Tuning a minibinder against lumazine synthase

The target is bacterial 6,7-dimethyl-8-ribityllumazine synthase: MSEYRPEEGSFNTGKVRIAVIAARWNAEITDGLVEGAVRAFARHNIAGDAVDVFRVPGAFELPLASQRAARTGRYDAVVALGCVIRGDTPHFDYVCSETTRGIGHVSLTEDLPVAFGLLTTDNLQQSLDRSGDSHENKGEEAALTILELLTVFKQIQGAD

The starting binder has 64 residues: GMSQREQILQIVQMLLNVRRQMGLPADPADAERMAEEIDRELPPPADNRQIVEAYERVLPEFQQ

Modelled complex:
Amino acid sequence: MSEYRPEEGSFNTGKVRIAVIAARWNAEITDGLVEGAVRAFARHNIAGDAVDVFRVPGAFELPLASQRAARTGRYDAVVALGCVIRGDTPHFDYVCSETTRGIGHVSLTEDLPVAFGLLTTDNLQQSLDRSGDSHENKGEEAALTILELLTVFKQIQGAD
Amino acid sequence: GMSQREQILQIVQMLLNVRRQMGLPADPADAERMAEEIDRELPPPADNRQIVEAYERVLPEFQQ
């Protein structure tokens, strides 16, 4: 009896440079998100020197850091990674919504893909489950989203 | 072109370098030994997915 497995796509991005910006808050979780993203890039032939990793204090700082990375002109995409666990702050919903809105704003205003890998969970275990070495890693998901989007952009531009 | 061992070493170096930037255990001196172990276990030609899977299995042997 064969078992169906979802297929991770093949991507045609060409040579790209990517900024990974990760919050330090909940570092055990966000370190796992960064590793998941970088493993996905490695599986898809992104060169080791094509990925730069930057740290910011927390999720709220992700939009402005992403904007600064975009405005350097050095990167073709940004991966923004963070983790906010309910109970970490009385402003959980606000941090989550404002970070999400800010990332979307940066992506559109800078005309640059910014993948959003923010874990917003009720407890630590939910975050651990999405930041390990399985395909449920949210950082991996964000990286794969960037690769697919960059591939689609080449098709839109007629470079494919 | 690049040999399989060179391909593996580049991937291992990338992954260890990111761990070091994050302050996680990652001795760059381990990269060649890890790459040798991975290369020994993967019949050529290995693709990058196989290499990353092998890296994940091998990494705990080098964490201190």
């Amino acid at each position: 009896m064969s078992e169906y497995r979802p297929e991770e796509g093949s991507f045609n991005t060409g040579k790209v440079r990517i900024a990974v910006i990760a919050a330090r808050w909940n570092a055990e979780i966000t370190d796992g998100l960064v590793e998941g993203a970088v493993r996905a890039f490695a599986r898809h032939n992104i060169a080791g020197d094509a990925v730069d990793v930057f740290r910011v204090p927390g999720a709220f700082e992700l939009p402005l850091a992403s904007q600064r990375a975009a405005r350097t002109g050095r990167y073709d995409a940004v991966v923004a990674l963070g983790c906010v666990i309910r109970g970490d702050t009385p402003h959980f919903d606000y941090v989550c919504s404002e970070t999400t809105r800010g990332i979307g704003h940066v992506s559109l205003t800078e005309d640059l893909p910014v993948a959003f890998g923010l874990l917003t969970t009720d407890n630590l275990q939910q975050s651990l489950d999405r930041s390990g070495d399985s395909h449920e890693n949210k950082g991996e998901e964000a990286a794969l989203t960037i690769l697919e989007l960059l591939t689609v952009f080449k098709q839109i531009q007629g470079a494919d | 072109g690049m040999s399989q061992r060179e391909q593996i070493l580049q991937i291992v170096q990338m992954l260890l370098n990111v761990r070091r930037q994050m302050g996680l255990p990652a001795d760059p001196a381990d990269a060649e030994r890890m790459a040798e172990e991975i290369d020994r276990e993967l019949p050529p030609p290995a693709d990058n997915r196989q290499i990353v899977e092998a890296y994940e299995r091998v990494l705990p042997e080098f964490q201190q």

The site includes a target helix carrying hydrophobic V34, V38 and A42 among charged D31, E35, R39 and R43. It continues through a loop around G48 into a strand containing V51 to V53. The binder faces it with its first and third helices.

All structures and binding effects here come from computation, and none is measured in a laboratory. Each round makes one mutation in the reference, the best design so far.

What does G to Y at position 23 do? Binder G23 sits in a loop and has no steady contact with the target.

Prediction: The variant scores below the reference and has no reliable bound pose. The loop may need a backbone shape that glycine adopts more easily than tyrosine.

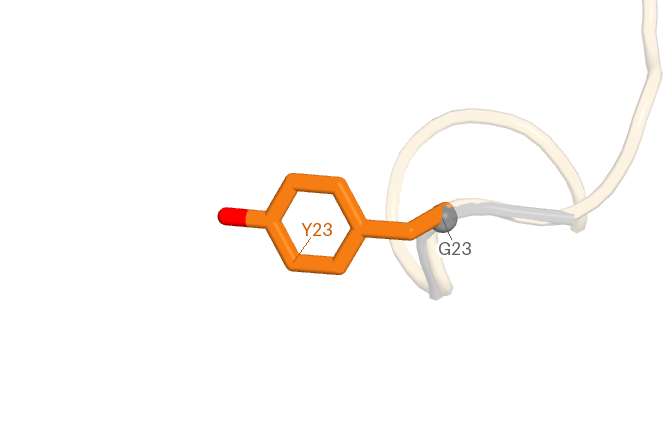
G to Y at position 23, with the old residue gray and the new orange; target residues, blue in close-ups, are too distant to appear. Throughout, dashed lines are the polar contacts of just the one model drawn; some don't hold up in repeat predictions, and the text doesn't count them.

How about M to Y at position 22? In the binder's first helix, M22 rests against target D31, V34 and E35.

Prediction: This is expected to hurt binding. The model cannot place the variant with confidence, perhaps because a rigid ring fits this spot less well than flexible methionine.

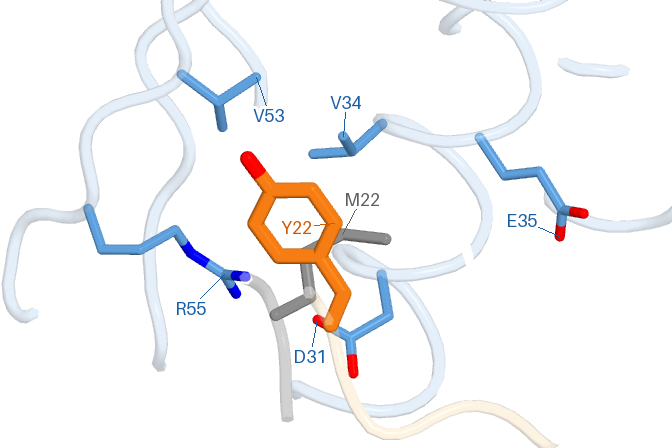
M to Y at position 22, with target D31, V34, E35, V53 and R55.

What follows from L to E at position 15? Binder L15, also in the first helix, lies against target V38 and R39.

Prediction: The mutation is predicted to diminish binding, and the docking becomes uncertain. Glutamate could in principle pair with R39, but putting a charge against V38 probably costs more.

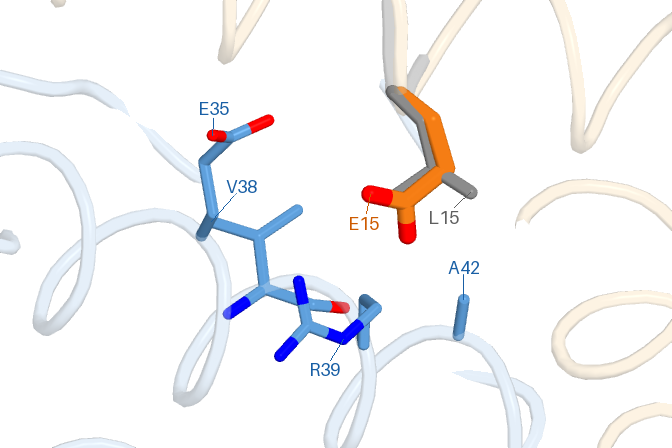
L to E at position 15, overlaid on the reference pose, with target E35, V38, R39 and A42.

Does R to K at position 19 matter? First-helix R19 touches target E35 and forms a salt bridge with it.

Prediction: The variant is expected to be a weaker binder. Its contacts are unresolved. Lysine keeps the charge but may lack the reach and hydrogen-bonding geometry that arginine offers E35.

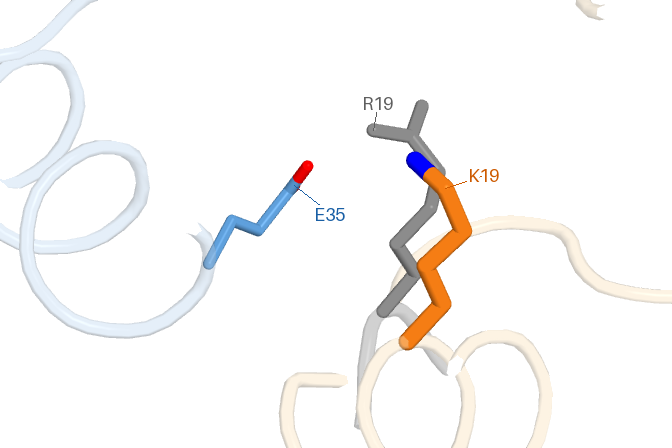
R to K at position 19, with target E35.

What about S to T at position 3? S3 lies in a loop near the start of the binder, without lasting target contacts.

Prediction: Threonine scores below serine, and no dependable pose emerges. The contacts do not explain why.

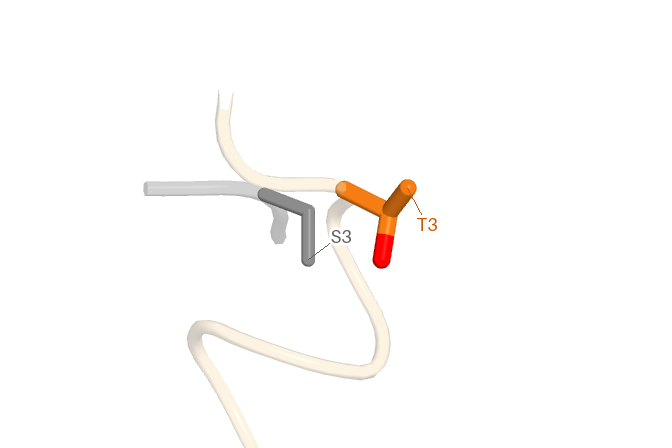
S to T at position 3, with no target residue near enough to draw.

How does M to V at position 14 fare? From the first helix, M14 reaches target V38, G48 and V51.

Prediction: Valine is expected to hurt, leaving the binder's placement unclear. It may be too short for this hydrophobic patch, and its branching next to the backbone suits helices poorly.

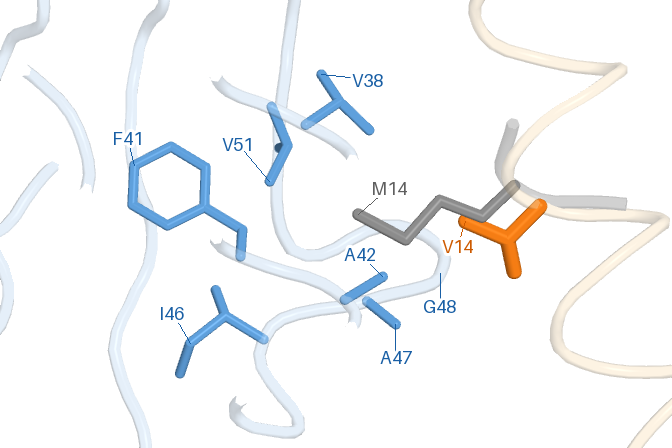
M to V at position 14, with target V38, F41, A42, I46, G48 and V51.

And M to L at position 14? This replaces the same methionine against target V38, G48 and V51.

Prediction: Leucine is predicted to boost binding greatly, and this variant becomes the reference. L14 keeps those partners and adds target F41, A42 and I46. Elsewhere, binder N17 and Q21 gain hydrogen bonds to the backbones of target G48 and V51, respectively, and binder V18 meets V51. Binder N48 loses its hydrogen bond to target A42. Longer than valine and less floppy than methionine, leucine likely fills the patch in a way that seats the whole helix.

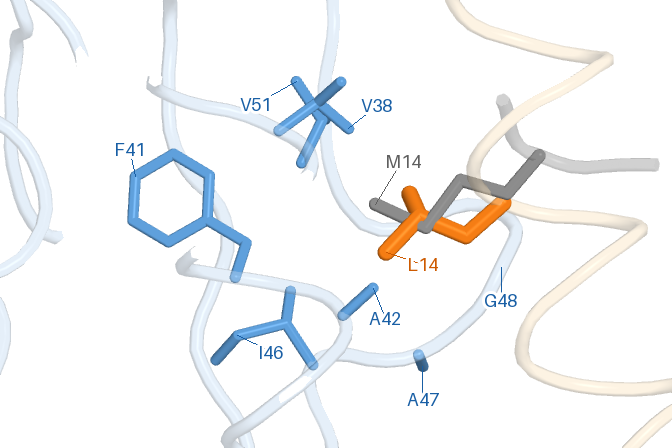
M to L at position 14, with target V38, F41, A42, I46, G48 and V51.

What happens with V to A at position 52? In the binder's third helix, V52 nestles against target R39, A42 and R43.

Prediction: The variant scores far below the reference, with no trustworthy pose. Alanine is probably too small to cover A42 and the hydrocarbon stems of the arginines.

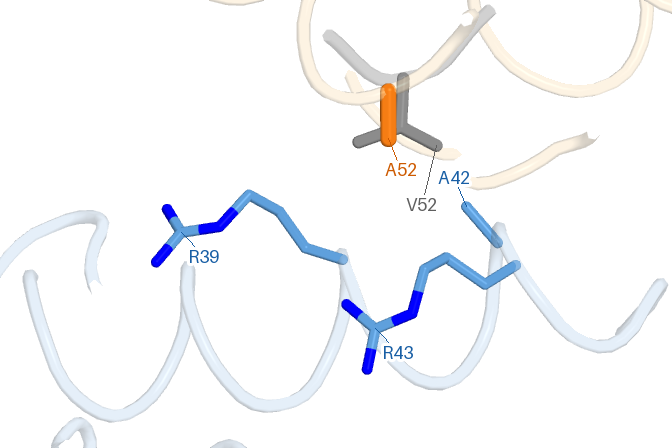
V to A at position 52, with target R39, A42 and R43.

What does N to D at position 17 change? First-helix N17 hydrogen bonds to the backbone of target G48.

Prediction: This is expected to be a much weaker binder. D17 only grazes G48, and binder L14 loses target F41, I46 and V51, although binder L24 picks up target D31. Aspartate cannot donate a hydrogen bond as asparagine does, and nearby target D49 may repel it.

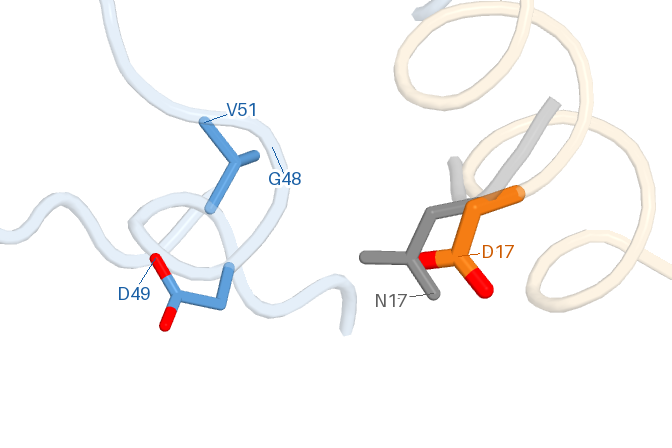
N to D at position 17, with target G48, D49 and V51.

How about N to H at position 17, replacing the same partner of target G48?

Prediction: Histidine scores below the reference. It hydrogen bonds to the backbone of target V51 instead. Keeping a backbone bond may explain why it costs less than aspartate, while asparagine seems to have the better geometry.

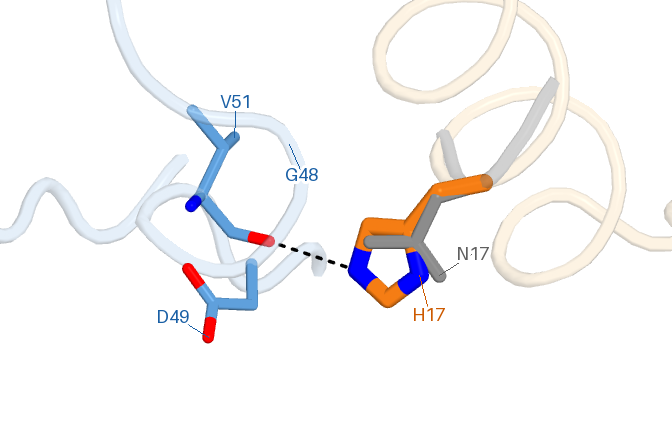
N to H at position 17, with target G48, D49 and V51.

What comes of Q to W at position 21? First-helix Q21 hydrogen bonds to the backbones of target V51 and V53 and lies against D52 and V53.

Prediction: Tryptophan is predicted to diminish binding sharply, and the complex is no longer well defined. Its bulky ring probably cannot mimic an amide, which can both donate to and accept from a strand edge.

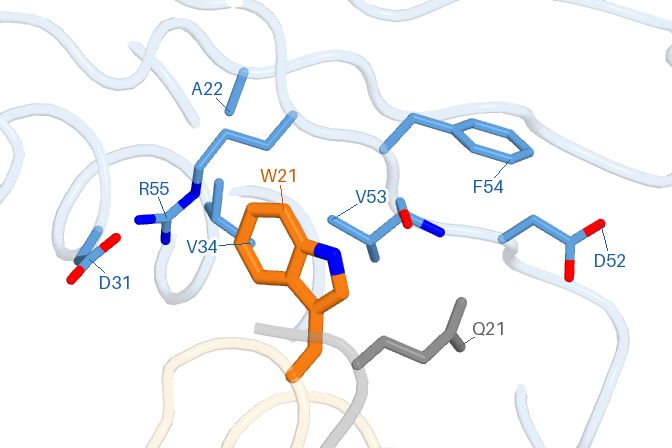
Q to W at position 21, with target residues including V34, D52, V53 and F54.

Does M to Y at position 34 make a difference? M34, in the binder's second helix, makes no consistent target contact.

Prediction: The mutation is expected to hurt. Y34 does not engage the target either, so the contacts offer no explanation.

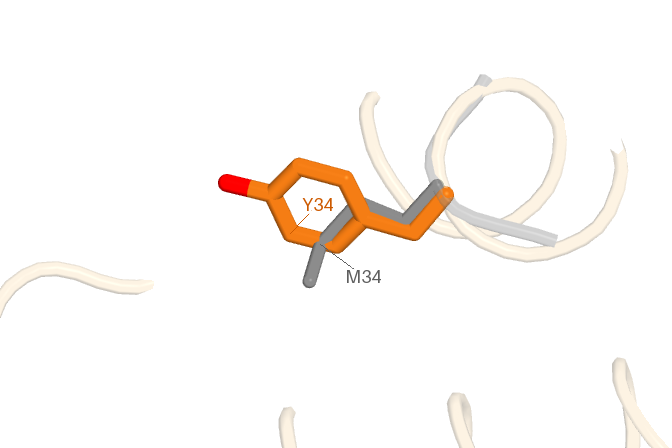
M to Y at position 34, with no target residue within drawing range.

What about V to D at position 52? This valine sits against target R39, A42 and R43.

Prediction: The variant is expected to be a far weaker binder, with no settled pose despite the neighboring positive charges. Together with alanine, this suggests the position needs hydrophobic bulk.

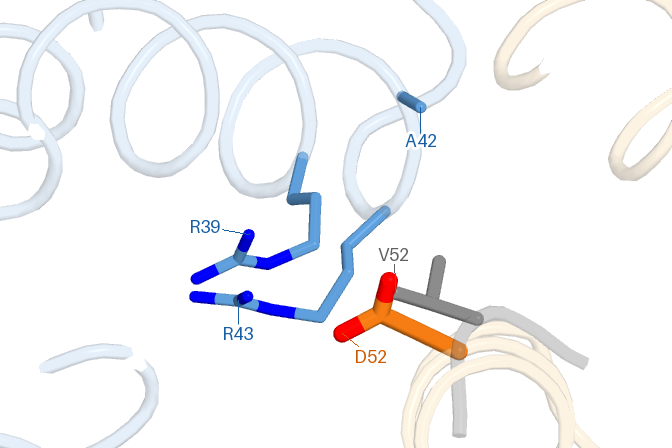
V to D at position 52, with target R39, A42 and R43.

How does M to K at position 22 play out? Binder M22 still touches target D31, V34 and E35.

Prediction: Lysine scores far below the reference, and its contacts cannot be assigned. Although acidic residues are close, the lysine and tyrosine results hint that flexible, nonpolar contact with V34 matters more.

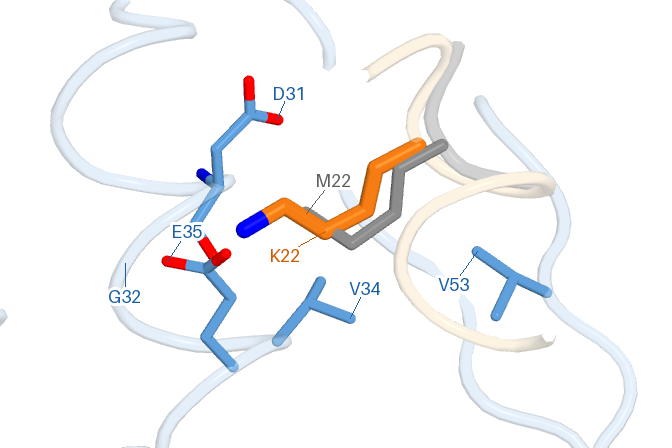
M to K at position 22, overlaid on the reference pose, with target D31, V34, E35 and V53.

What does L to F at position 15 do? In the current reference, L15 contacts target V38, R39 and A42.

Prediction: Phenylalanine is expected to help, and it joins L14 in the reference. F15 touches the same residues, possibly covering them more fully with its ring. Binder Q10 gains a backbone-to-backbone hydrogen bond with target G48, and binder V18 reaches target V53. Meanwhile, L14 trades target F41, I46 and G48 for A47.

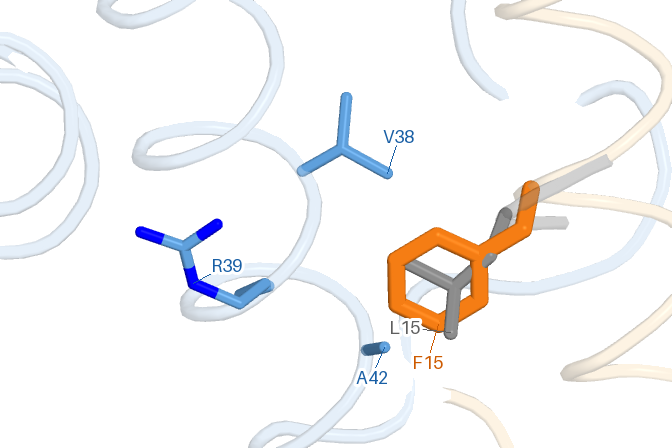
L to F at position 15, with target V38, R39 and A42.

What follows from N to Q at position 48? In this reference, third-helix N48 hydrogen bonds to target N45 and the backbone of A42, and leans on R43.

Prediction: The mutation is predicted to diminish binding greatly, leaving no reliable pose. Glutamine's extra carbon likely pushes the amide out of line with its partners.

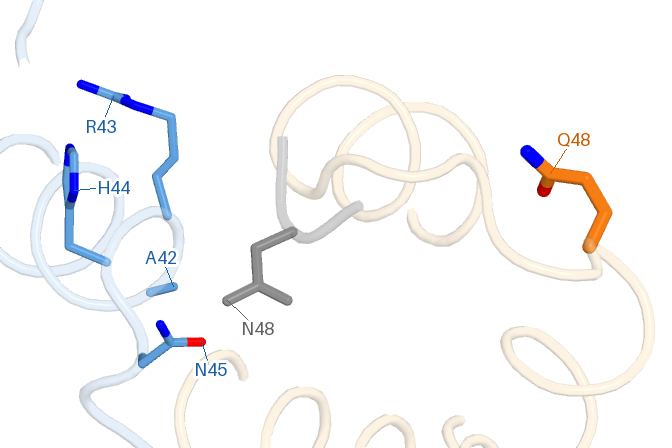
N to Q at position 48, overlaid on the reference pose, with target A42, R43, H44 and N45.

The best design combines M to L at position 14 with L to F at position 15, and is expected to be a much stronger binder than the start: GMSQREQILQIVQLFLNVRRQMGLPADPADAERMAEEIDRELPPPADNRQIVEAYERVLPEFQQ

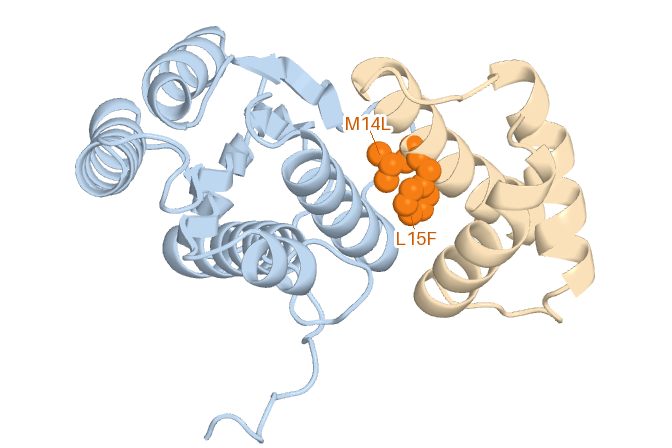
The final complex, with the target pale blue, the binder pale orange, and binder L14 and F15 as orange spheres.

The predictions favor a hydrophobic binder face centered on target V38 and A42, with leucine at position 14, phenylalanine at 15 and valine at 52, plus methionine at 22 against target V34. Around that face they favor amides of a particular length: binder N17, Q21 and N48 all hydrogen bond to the target's backbone. Arginine is preferred to lysine at 19, at least in the starting design. Binder V18 and the salt bridge from binder E56 to target R39 also belong to the modelled interface, though neither is varied.

The changes to avoid, by these predictions, are adding charge at 15, 17, 22 or 52, shortening the side chain at 14 or 52, lengthening it at 48, and introducing rings at 17, 21, 22 or 23. Although the site is lined with charged residues, an opposite charge appears to be a poor substitute for a well-fitted nonpolar side chain.